Step-by-step redesign of an antibody Fv against a TNT domain-containing protein from Burkholderiaceae

The target, a TNT domain-containing protein, possibly only one domain of the full chain: MAGFGASKTVDVVSEAANSTSTSTAIQTYWPPNSGFFTQPVNQTLEAGTVVSRYGGFYDASGNFVDYGNFVAPADIPYGMRALPPGTDASKPLSVYQVVTPIQNVPTGPASPWFGELGLGTQHQLPLTIQDYLDSGALQLLNRTNPTK

The starting binder, an antibody Fv made of a VH and a VL chain: VH: QVQLVQSGAEVKKPGASVKVSCKASGYFSKSDRDHWVRQAPGQGLEWMGTINFYLDKTNYAQKFQGRVSMTRDTSTSTVYMELSSLRYEDTAVYYCARSAHGDPLLGPYSDRISLAYWGQGTLVTVSS VL: QSVLTQPASVSGSPGQSITISCTGTSSDVGDYSYISWYQQHPGKAPKLMIYENSIRPSGVSSRFSGSKSGNTASLTISGLQAEDEADYYCFSQYTKKIWVFGGGTKLTVL

Co-folded model of the target and the binder:
């Protein structure tokens, strides 16, 4: 995806500080409220739960690395995740199974954003994917790397 | 917003140890990481290592392995970097820096480490 | 030791555009490696200018932009101003647990 760099440059904080009570969603690149459409509710992701995310990269030695912390139930369609343009073309899709229950996970529908429908369930994990892979609390089931 | 305030300048003799503190105004999440970066006079930035504040897990650059120790105190929101067996070439300004997720500055979906917040720096001078 | 190569210095006149490069070995600045850029004025802590190759944090002038092509990341400063005179560093993850800075570039505004 060739145009990703130019489209992501946004000055978010200064506009919010100076505006009247208008929607911050229109004037910023990133969705407010950590991308949640409504106030999220904490849930426990029980062992056996299957989630997926678009994210991560490969380091210089070829190891997969992901310091992100947002996942969705594995069956949520891409457009309902409301991710930045080109995410599905540039980021690996990883499917994980929860091995050790993850407590206190803010959960709710994703805001419509980036021209996408949103409203699919998203989970904001307390730690990063890398932290959970290191501890074994998440187990990789499948990874599909992006095509050109 | 996060503010990082470091301890004051130190003068040490070769062979001694120095312990620099970095107190944060707060932490956004359990995934916050603190990094230590040094800069010798007239030189570039050199990454030394990182600590995951909540998990108390560290990773050090090979160059400092065996001489550096990073620790934290959750009750005071403070991290520490201790460098032992000091040499003249360890004279530098030592910075702490923070990466955070869910932070208004970086947005919610980053999957990379970026050093968004920096302490003011601590000069450590190693001299006889 | 840095595996990210930057030119030692670049210069430009007020109003011009300049570009600072950051070139890795074949795997350091690849399709999946991402670069952040830091500005440092003398005696000051570094400031994050660009992350994830091209994204500007809030509060950073739109005159700063970043891009990446192959093994080379680029920081471009348009409308060069005297205050842009500083040192600039690229930063990337080298391995799963190790990060590295480039050697730094001194920008002089003539």
């Amino acid at each position: 995806m060739a145009g990703f760099g130019a489209s992501k440059t946004v000055d978010v904080v200064s506009e919010a500080a100076n505006s009247t009570s208008t929607s911050t969603a229109i004037q910023t690149y990133w969705p407010p409220n950590s991308g949640f459409f409504t106030q999220p509710v904490n849930q426990t992701l029980e062992a056996g739960t299957v989630v997926s995310r678009y994210g991560g990269f490969y380091d210089a030695s070829g190891n997969f690395v992901d310091y992100g912390n947002f996942v969705a139930p594995a069956d949520i369609p891409y457009g309902m995740r409301a991710l930045p343009p080109g995410t599905d073309a540039s980021k690996p899709l990883s499917v994980y199974q929860v091995v050790t229950p993850i407590q206190n996970v803010p959960t709710g529908p994703a805001s419509p954003w980036f021209g996408e429908l949103g409203l699919g369930t998203q989970h904001q994990l307390p730690l990063t994917i890398q932290d959970y892979l290191d501890s074994g609390a998440l187990q990789l089931l499948n990874r599909t790397n992006p095509t050109k | 917003q996060v503010q990082l305030v470091q301890s004051g300048a130190e003068v040490k003799k070769p062979g001694a140890s120095v312990k620099v503190s970095c107190k944060a105004s707060g932490y956004f999440s359990k995934s916050d990481r603190d990094h230590w970066v040094r800069q010798a006079p007239g030189q570039g930035l050199e990454w030394m290592g990182t600590i995951n504040f909540y998990l108390d897990k560290t990773n050090y650059a090979q160059k400092f392995q065996g001489r550096v120790s990073m620790t934290r105190d959750t009750s005071t929101s403070t991290v520490y970097m201790e460098l032992s067996s000091l040499r003249y070439e360890d004279t530098a300004v030592y910075y702490c820096a923070r990466s955070a997720h869910g932070d208004p500055l970086l947005g919610p979906y980053s999957d990379r480490i970026s050093l968004a917040y920096w302490g003011q720096g601590t000069l450590v001078t190693v001299s006889s | 030791q840095s595996v990210l190569t930057q030119p030692a210095s670049v210069s430009g006149s007020p109003g011009q555009s300049i570009t600072i490069s950051c070139t890795g070995t074949s795997s350091d600045v690849g399709d999946y490696s991402y670069i952040s850029w830091y500005q440092q004025h003398p005696g000051k802590a570094p400031k994050l200018m660009i992350y994830e190759n091209s994204i500007r944090p809030s509060g950073v002038s739109s005159r700063f932009s970043g891009s990446k092509s192959g093994n080379t990341a680029s920081l471009t400063i348009s409308g060069l101003q005297a205050e842009d005179e500083a040192d600039y560093y690229c930063f990337s993850q080298y391995t799963k647990k190790i990060w590295v800075f480039g050697g730094g570039t001194k920008l002089t505004v003539l």

Residues were numbered sequentially along each chain, not by an antibody numbering scheme. All structures here, and all claims about better or worse binding, were computed by a structure prediction model; nothing was measured at the bench.

The modelled site on the target was mostly loop and strand. At one end, W30, P31, F70, P84 and F114 formed a greasy, largely aromatic patch. In the middle lay F57, Y58 and Y67, with the basic residues R53 and K91 close by. Acidic residues were scattered around them: D59, D66, D131 and D134. P126 and L127 made a small nonpolar edge.

In the starting model, the long CDR-H3 of VH covered the first two regions. Its P108 and Y109 lay against the W30 patch, while D111 formed a salt bridge with K91. CDR-H1 and CDR-H2 met the P126 and L127 edge. VL approached F57, Y58 and A60 through CDR-L1 and CDR-L3, and VL K96 formed a salt bridge with target D134.

The first variant carried the VL mutation Y32F in CDR-L1. Y32 had rested against target F57, Y58 and P146. Judged against the incumbent, here the starting design, Y32F was predicted to confer no change in binding, so the incumbent stayed. F32 now sat against A60 and the pose shifted. VL S33 and Y34 moved onto F57, while VL K96 lost its contact with V65. Y32 had made no hydrogen bond through its hydroxyl, which may be why losing that group cost little.

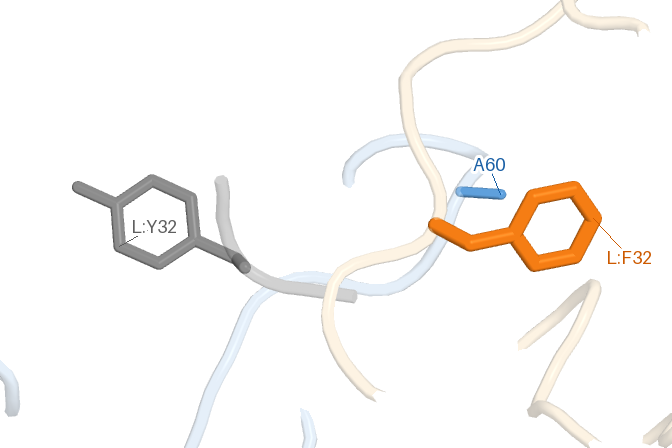
VL Y32F beside target A60, with the old side chain in gray, the new one in orange and the target residue in blue. Each close-up shows one of several predicted models, with close polar atoms joined by dashes; some don't hold up in repeat predictions, and the text doesn't count them.

Next came the VL mutation K97Y in CDR-L3. K97 had made no lasting contact with the target. Given K97Y, the binder was expected to bind the target better, and this variant became the incumbent. Y97 formed a hydrogen bond to D134, although the neighbouring VL K96 gave up its salt bridge with that same residue. The likely benefit was a side chain that is both aromatic and polar, at a position that had been idle.

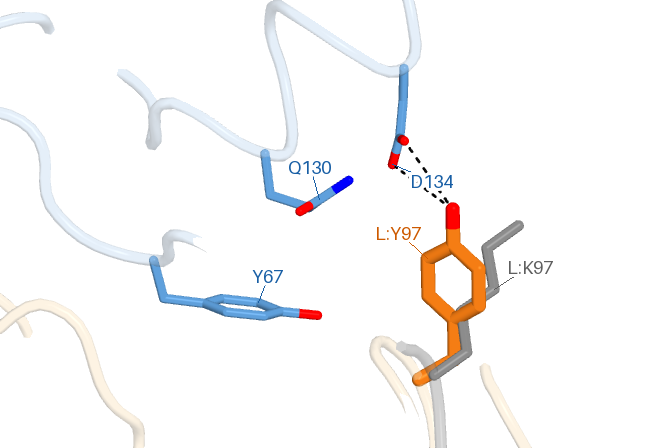
VL K97Y with target Y67, Q130 and D134.

The VH mutation G107M followed, in CDR-H3, where G107 had only grazed target W30. According to the prediction, G107M made the binder no better or worse at holding the target, and the incumbent was kept. M107 found no stable partner. The pose shifted, and VH R112 moved away from the like-charged K91. The larger nonpolar side chain probably added little because it did not settle against the target.

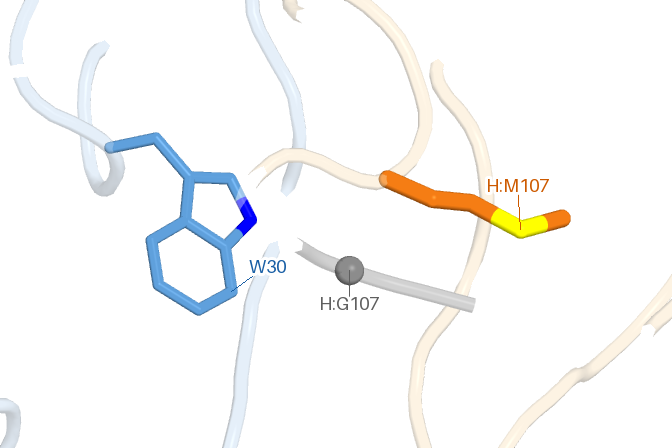
VH G107M near target W30.

The VL mutation I55V trimmed a nonpolar side chain in CDR-L2 that had lain against target W30. The way I see it, going by the model, I55V was a non-event for binding, and the incumbent remained in place. V55 only brushed W30. This suggests that the incumbent did not depend much on close contact from this position.

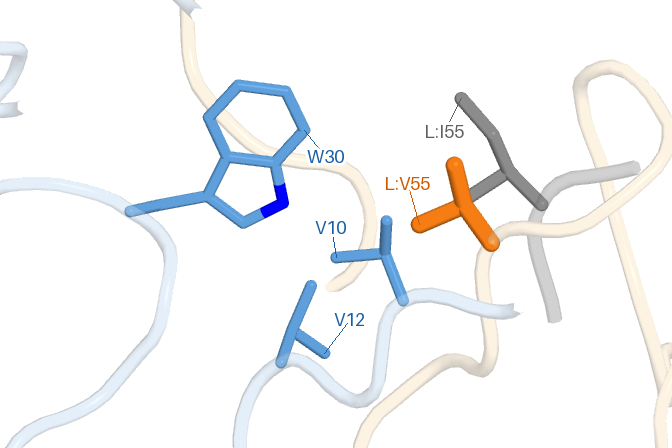
VL I55V with target V10, V12 and W30.

The VH mutation Y54L was in CDR-H2, where Y54 had touched target L127 lightly. Judged against the incumbent, Y54L was predicted to confer no change in binding, and it was not carried forward. L54 settled more firmly against L127, and VH N52 gained a hydrogen bond to D131. The pose also shifted, and VL Y32 lost its contact with Y58. A plausible reading is that these small gains and losses offset one another.

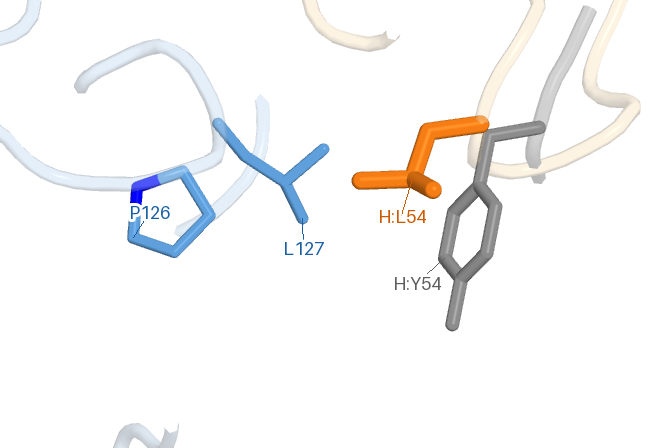
VH Y54L with target P126 and L127.

Two VL mutations were then made together, Y32W in CDR-L1 and Y97V in CDR-L3. Y32 had rested against target F57 and Y58, and Y97 had held its hydrogen bond to D134. Given this pair, the binder was expected to bind the target worse, so the incumbent stood. W32 moved onto A60, V97 made no lasting contact, and VL S33 gained a hydrogen bond to the backbone of Y58. Valine's side chain cannot form a hydrogen bond to D134, which may explain part of the loss. The share due to Y32W could not be separated.

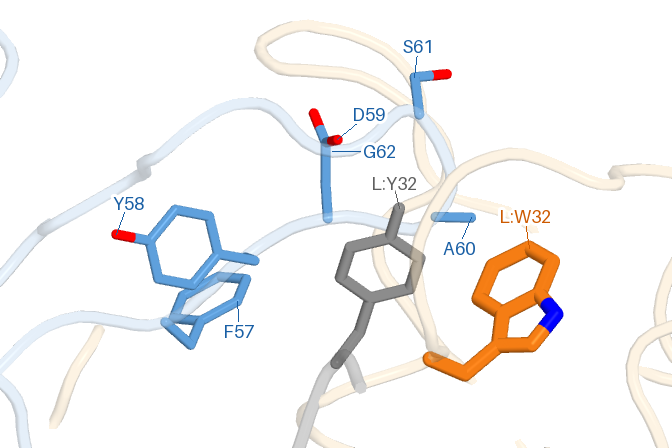
VL Y32W with target F57, Y58, D59, A60, S61 and G62.

Another paired variant carried the VH mutations S31Y in CDR-H1 and S110T in CDR-H3. S31 had lain against target L127, while S110 had only skimmed R53, Y67 and G68. According to the prediction, the pair made the binder worse at holding the target, and the incumbent was retained. Y31 nevertheless gained a hydrogen bond to Q124 and covered L125, P126 and L127. T110 touched its old neighbours as lightly as before, and VL E52 formed a salt bridge with K91 as the pose shifted. The contacts do not explain the loss, and neither mutation can be blamed alone.

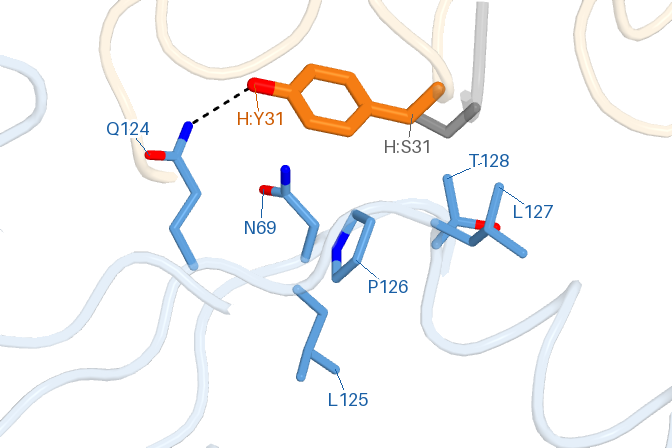
VH S31Y with target N69, Q124, L125, P126, L127 and T128.

The VH mutation R112S exchanged a large basic side chain in CDR-H3 for a small neutral one. R112 had packed against target F57 while sitting near K91, which carries the same charge. The way I see it, R112S was a predicted gain for binding, and this variant became the incumbent. S112 kept the contact with F57. VL Q93 gained a hydrogen bond to Y67, and the VL Y94 backbone gained hydrogen bonds to S61. Relief of the repulsion between R112 and K91 is the likeliest reason.

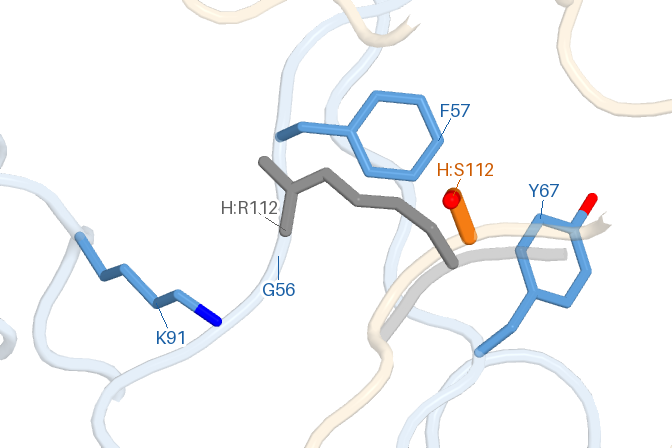
VH R112S with target G56, F57, Y67 and K91.

The next variant combined the VH mutation K30N in CDR-H1 with the VL mutation S26D in CDR-L1. K30 had made slight contact with target P126 and L127, and S26 had made no lasting contact. Judged against the incumbent, the pair was predicted to confer no change in binding, and it was set aside. N30 touched the same two residues just as slightly, and D26 stayed free of the target. New contacts from VL S54 and R56 to K8, T9 and V10 brought no predicted benefit. With so little altered at either position, a flat result seems reasonable.

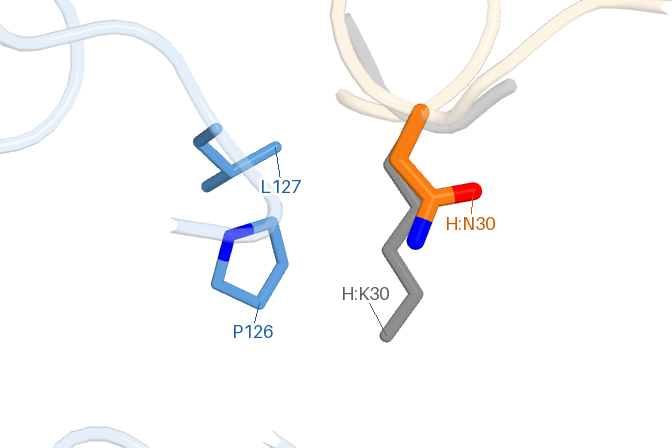
VH K30N with target P126 and L127.

The VL mutation R56Y was in CDR-L2, where R56 had made faint contact with target V10 and D11. Given R56Y, the binder was expected to bind the target no differently, and the incumbent held its place. Y56 lay against K8 and T9, the pose shifted, and VH H101 reached N69. The added aromatic surface probably mattered little in this part of the interface.

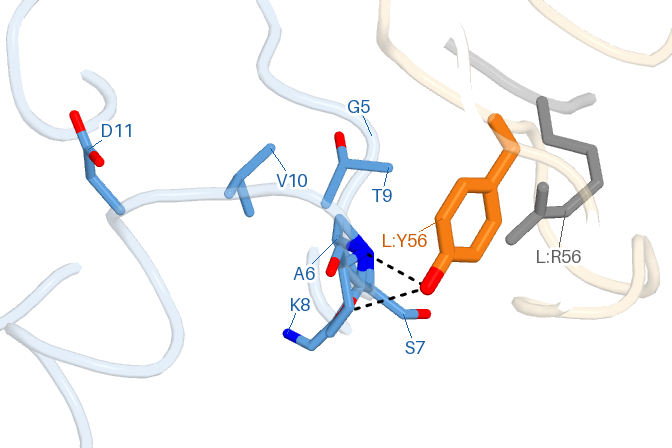
VL R56Y with target G5, A6, S7, K8, T9, V10 and D11.

The VH mutation Y109F removed a hydroxyl near the tip of CDR-H3. Y109 had packed among target W30, P31, L83, P84 and F114. According to the prediction, Y109F made the binder no better or worse at holding the target, so the incumbent was unchanged. F109 stayed against W30, P31 and P84 and picked up F70, while the pose shifted. The ring, which both residues share, probably did most of the work here.

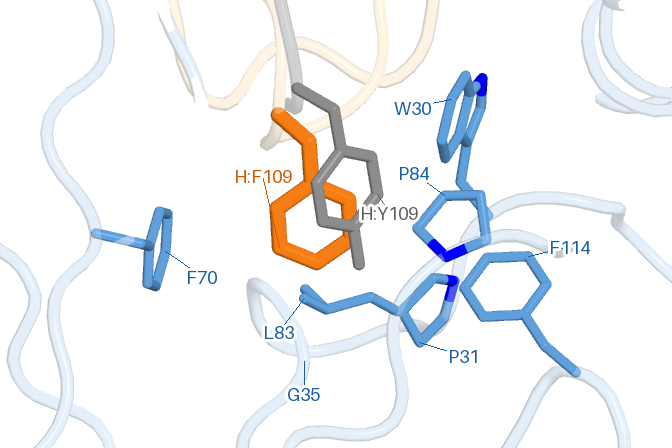
VH Y109F with target W30, P31, G35, F70, L83, P84 and F114.

The VL mutation Y34E introduced an acid in CDR-L1, where Y34 had lain against target F57. The way I see it, Y34E was a predicted non-event for binding, and the incumbent stayed. E34 kept F57 and added a salt bridge with K91. Meanwhile VH D111 lost its salt bridge with R53 and its contact with G55. One charge pairing was gained as another disappeared, which may account for the level result.

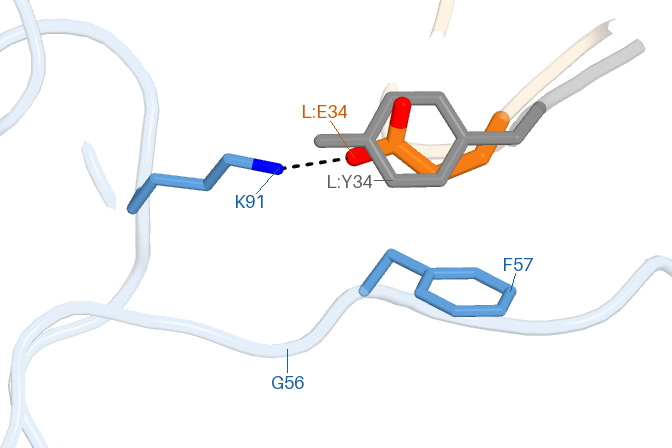
VL Y34E with target G56, F57 and K91.

Two VH mutations followed together, S31T in CDR-H1 and Y109L in CDR-H3. S31 had made slight contact with target P126 and T128, and Y109 had kept its broad packing around W30. Judged against the incumbent, the pair was predicted to confer no change in binding and was not adopted. T31 settled against L127 and T128, while L109 kept only W30 and P84. VH R33 gained Y67 and a hydrogen bond to T128, but VH L55 lost L127. L109 was still nonpolar, which probably helped it stay in the greasy patch, though the pair does not show what either mutation did alone.

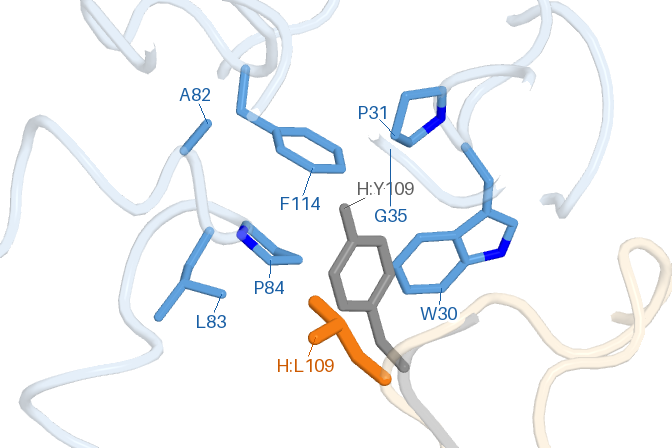
VH Y109L with target W30, P31, G35, A82, L83, P84 and F114.

A further VH pair, Y109R and D111V, changed both the greasy tip and the acid of CDR-H3. Y109 had its usual partners around target W30. D111 had salt bridges with R53 and K91, plus hydrogen bonds with G56 and Y67. Given this pair, the binder was expected to bind the target far worse, and the incumbent was kept. R109 touched W30 and F70 and formed hydrogen bonds to the backbone of A82 and to Q122. V111 made only passing contacts. Valine carries no charge to pair with R53 and K91, so the missing acid is a likely contributor, but the variant does not separate it from Y109R.

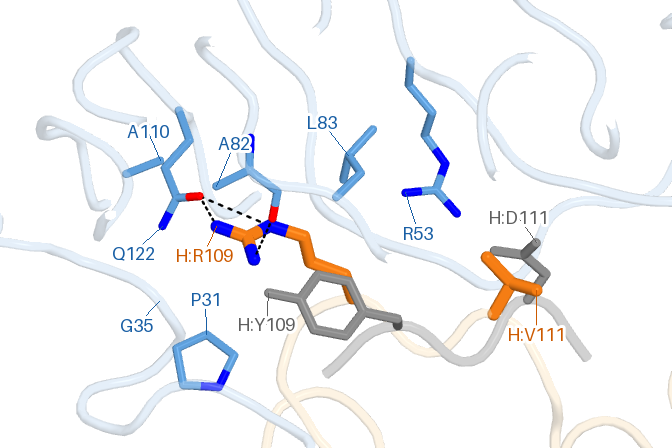
VH Y109R and D111V with target P31, G35, R53, A82, L83, A110 and Q122.

The VH mutation P108L was also in CDR-H3, where P108 had packed against target W30 and F70. According to the prediction, P108L made the binder no better or worse at holding the target, and the incumbent was unchanged. L108 kept F70 and exchanged W30 for P31 and S34. VL E52 gained a salt bridge with K91, and VL S54 reached K8. Another nonpolar side chain appears to have served about equally well.

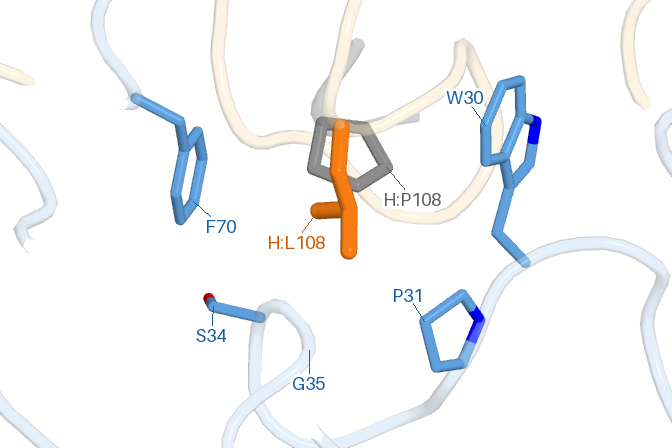
VH P108L with target W30, P31, S34, G35 and F70.

The next variant paired the VH mutation L106I in CDR-H3 with the VL mutation Q93E in CDR-L3. L106 had only grazed target W30. Q93 had packed against F57, D59 and Y67, with a hydrogen bond to Y67. The way I see it, this pair was a predicted gain for binding, and the variant became the incumbent. I106 grazed W30 as before. E93 kept its packing and its hydrogen bond to Y67 and added a backbone pairing with A60, despite sitting near the like-charged D59. VL T95 also gained a hydrogen bond to N63. Most visible changes were around E93, but the credit cannot be assigned to either mutation alone.

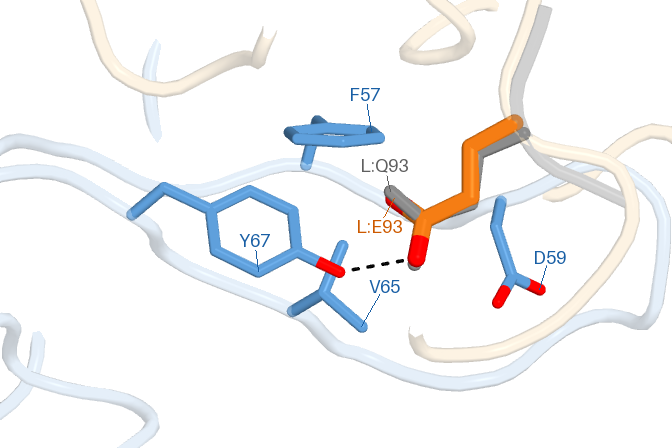
VL Q93E with target F57, D59, V65 and Y67.

The VH mutation Y109F was then tried again on this new background. Y109 now packed against target W30, P31, L83, P84 and F114, and its backbone formed a hydrogen bond to K91. Judged against the incumbent, Y109F was predicted to confer no change in binding, and the incumbent stayed. F109 lay against W30, P31, S34 and F70, without the K91 hydrogen bond, and VH P108 lost W30. As before, the tyrosine hydroxyl seemed dispensable.

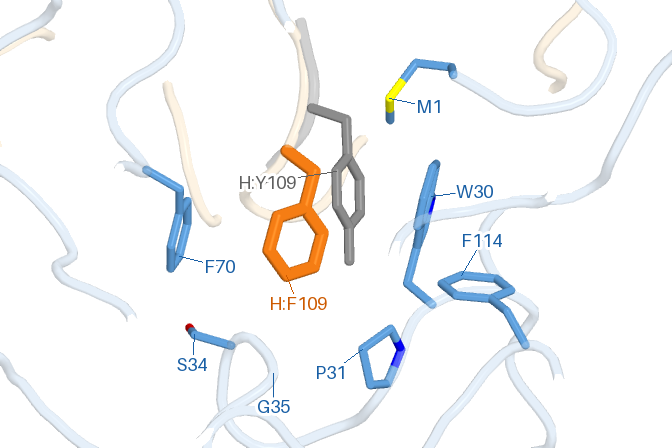
VH Y109F with target M1, W30, P31, S34, G35, F70 and F114.

The best design overall was therefore the one carrying VL K97Y, VH R112S, VH L106I and VL Q93E. It was predicted to bind far better than the starting design, with a confidently modelled interface.

The final binder, VH and VL: VH: QVQLVQSGAEVKKPGASVKVSCKASGYFSKSDRDHWVRQAPGQGLEWMGTINFYLDKTNYAQKFQGRVSMTRDTSTSTVYMELSSLRYEDTAVYYCARSAHGDPLIGPYSDSISLAYWGQGTLVTVSS VL: QSVLTQPASVSGSPGQSITISCTGTSSDVGDYSYISWYQQHPGKAPKLMIYENSIRPSGVSSRFSGSKSGNTASLTISGLQAEDEADYYCFSEYTKYIWVFGGGTKLTVL

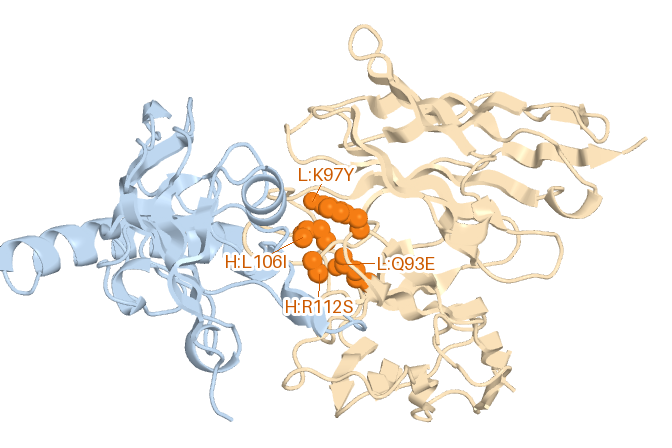
The whole final complex, with the target in pale blue, the binder in pale orange and the side chains that differ from the start as orange spheres.

Taken together, the predictions favored a binder that matched three features of this target. Around W30, P31, F70 and P84 they favored nonpolar bulk from VH 108 and 109. Proline and leucine did equally well at 108. Tyrosine and phenylalanine did equally well at 109, and leucine was tolerated there alongside S31T. Arginine at 109 was tried only in the pair that lost heavily.

Near R53 and K91, the model favored keeping the acid at VH D111, though its removal was never tested alone. Extra positive charge was best avoided here: replacing R112 with serine was a predicted gain on its own.

Along F57, Y67 and D134, CDR-L3 of VL mattered. Tyrosine at 97 was favored over lysine, and valine there belonged to a losing pair. Glutamate at 93 looked promising, but it arrived together with L106I. VL Y94 and K96 also held this region in the final model, through A60, S61, D59 and D134, but neither was tested by mutation.

Elsewhere there was more freedom. VL 32 accepted phenylalanine, while tryptophan appeared only in a losing pair. Single mutations at VL 34, 55 and 56 and at VH 54 and 107 changed little. At VH 31, tyrosine was best treated with caution, since it added contacts yet belonged to a losing pair. More contacts, on their own, did not reliably mean better predicted binding.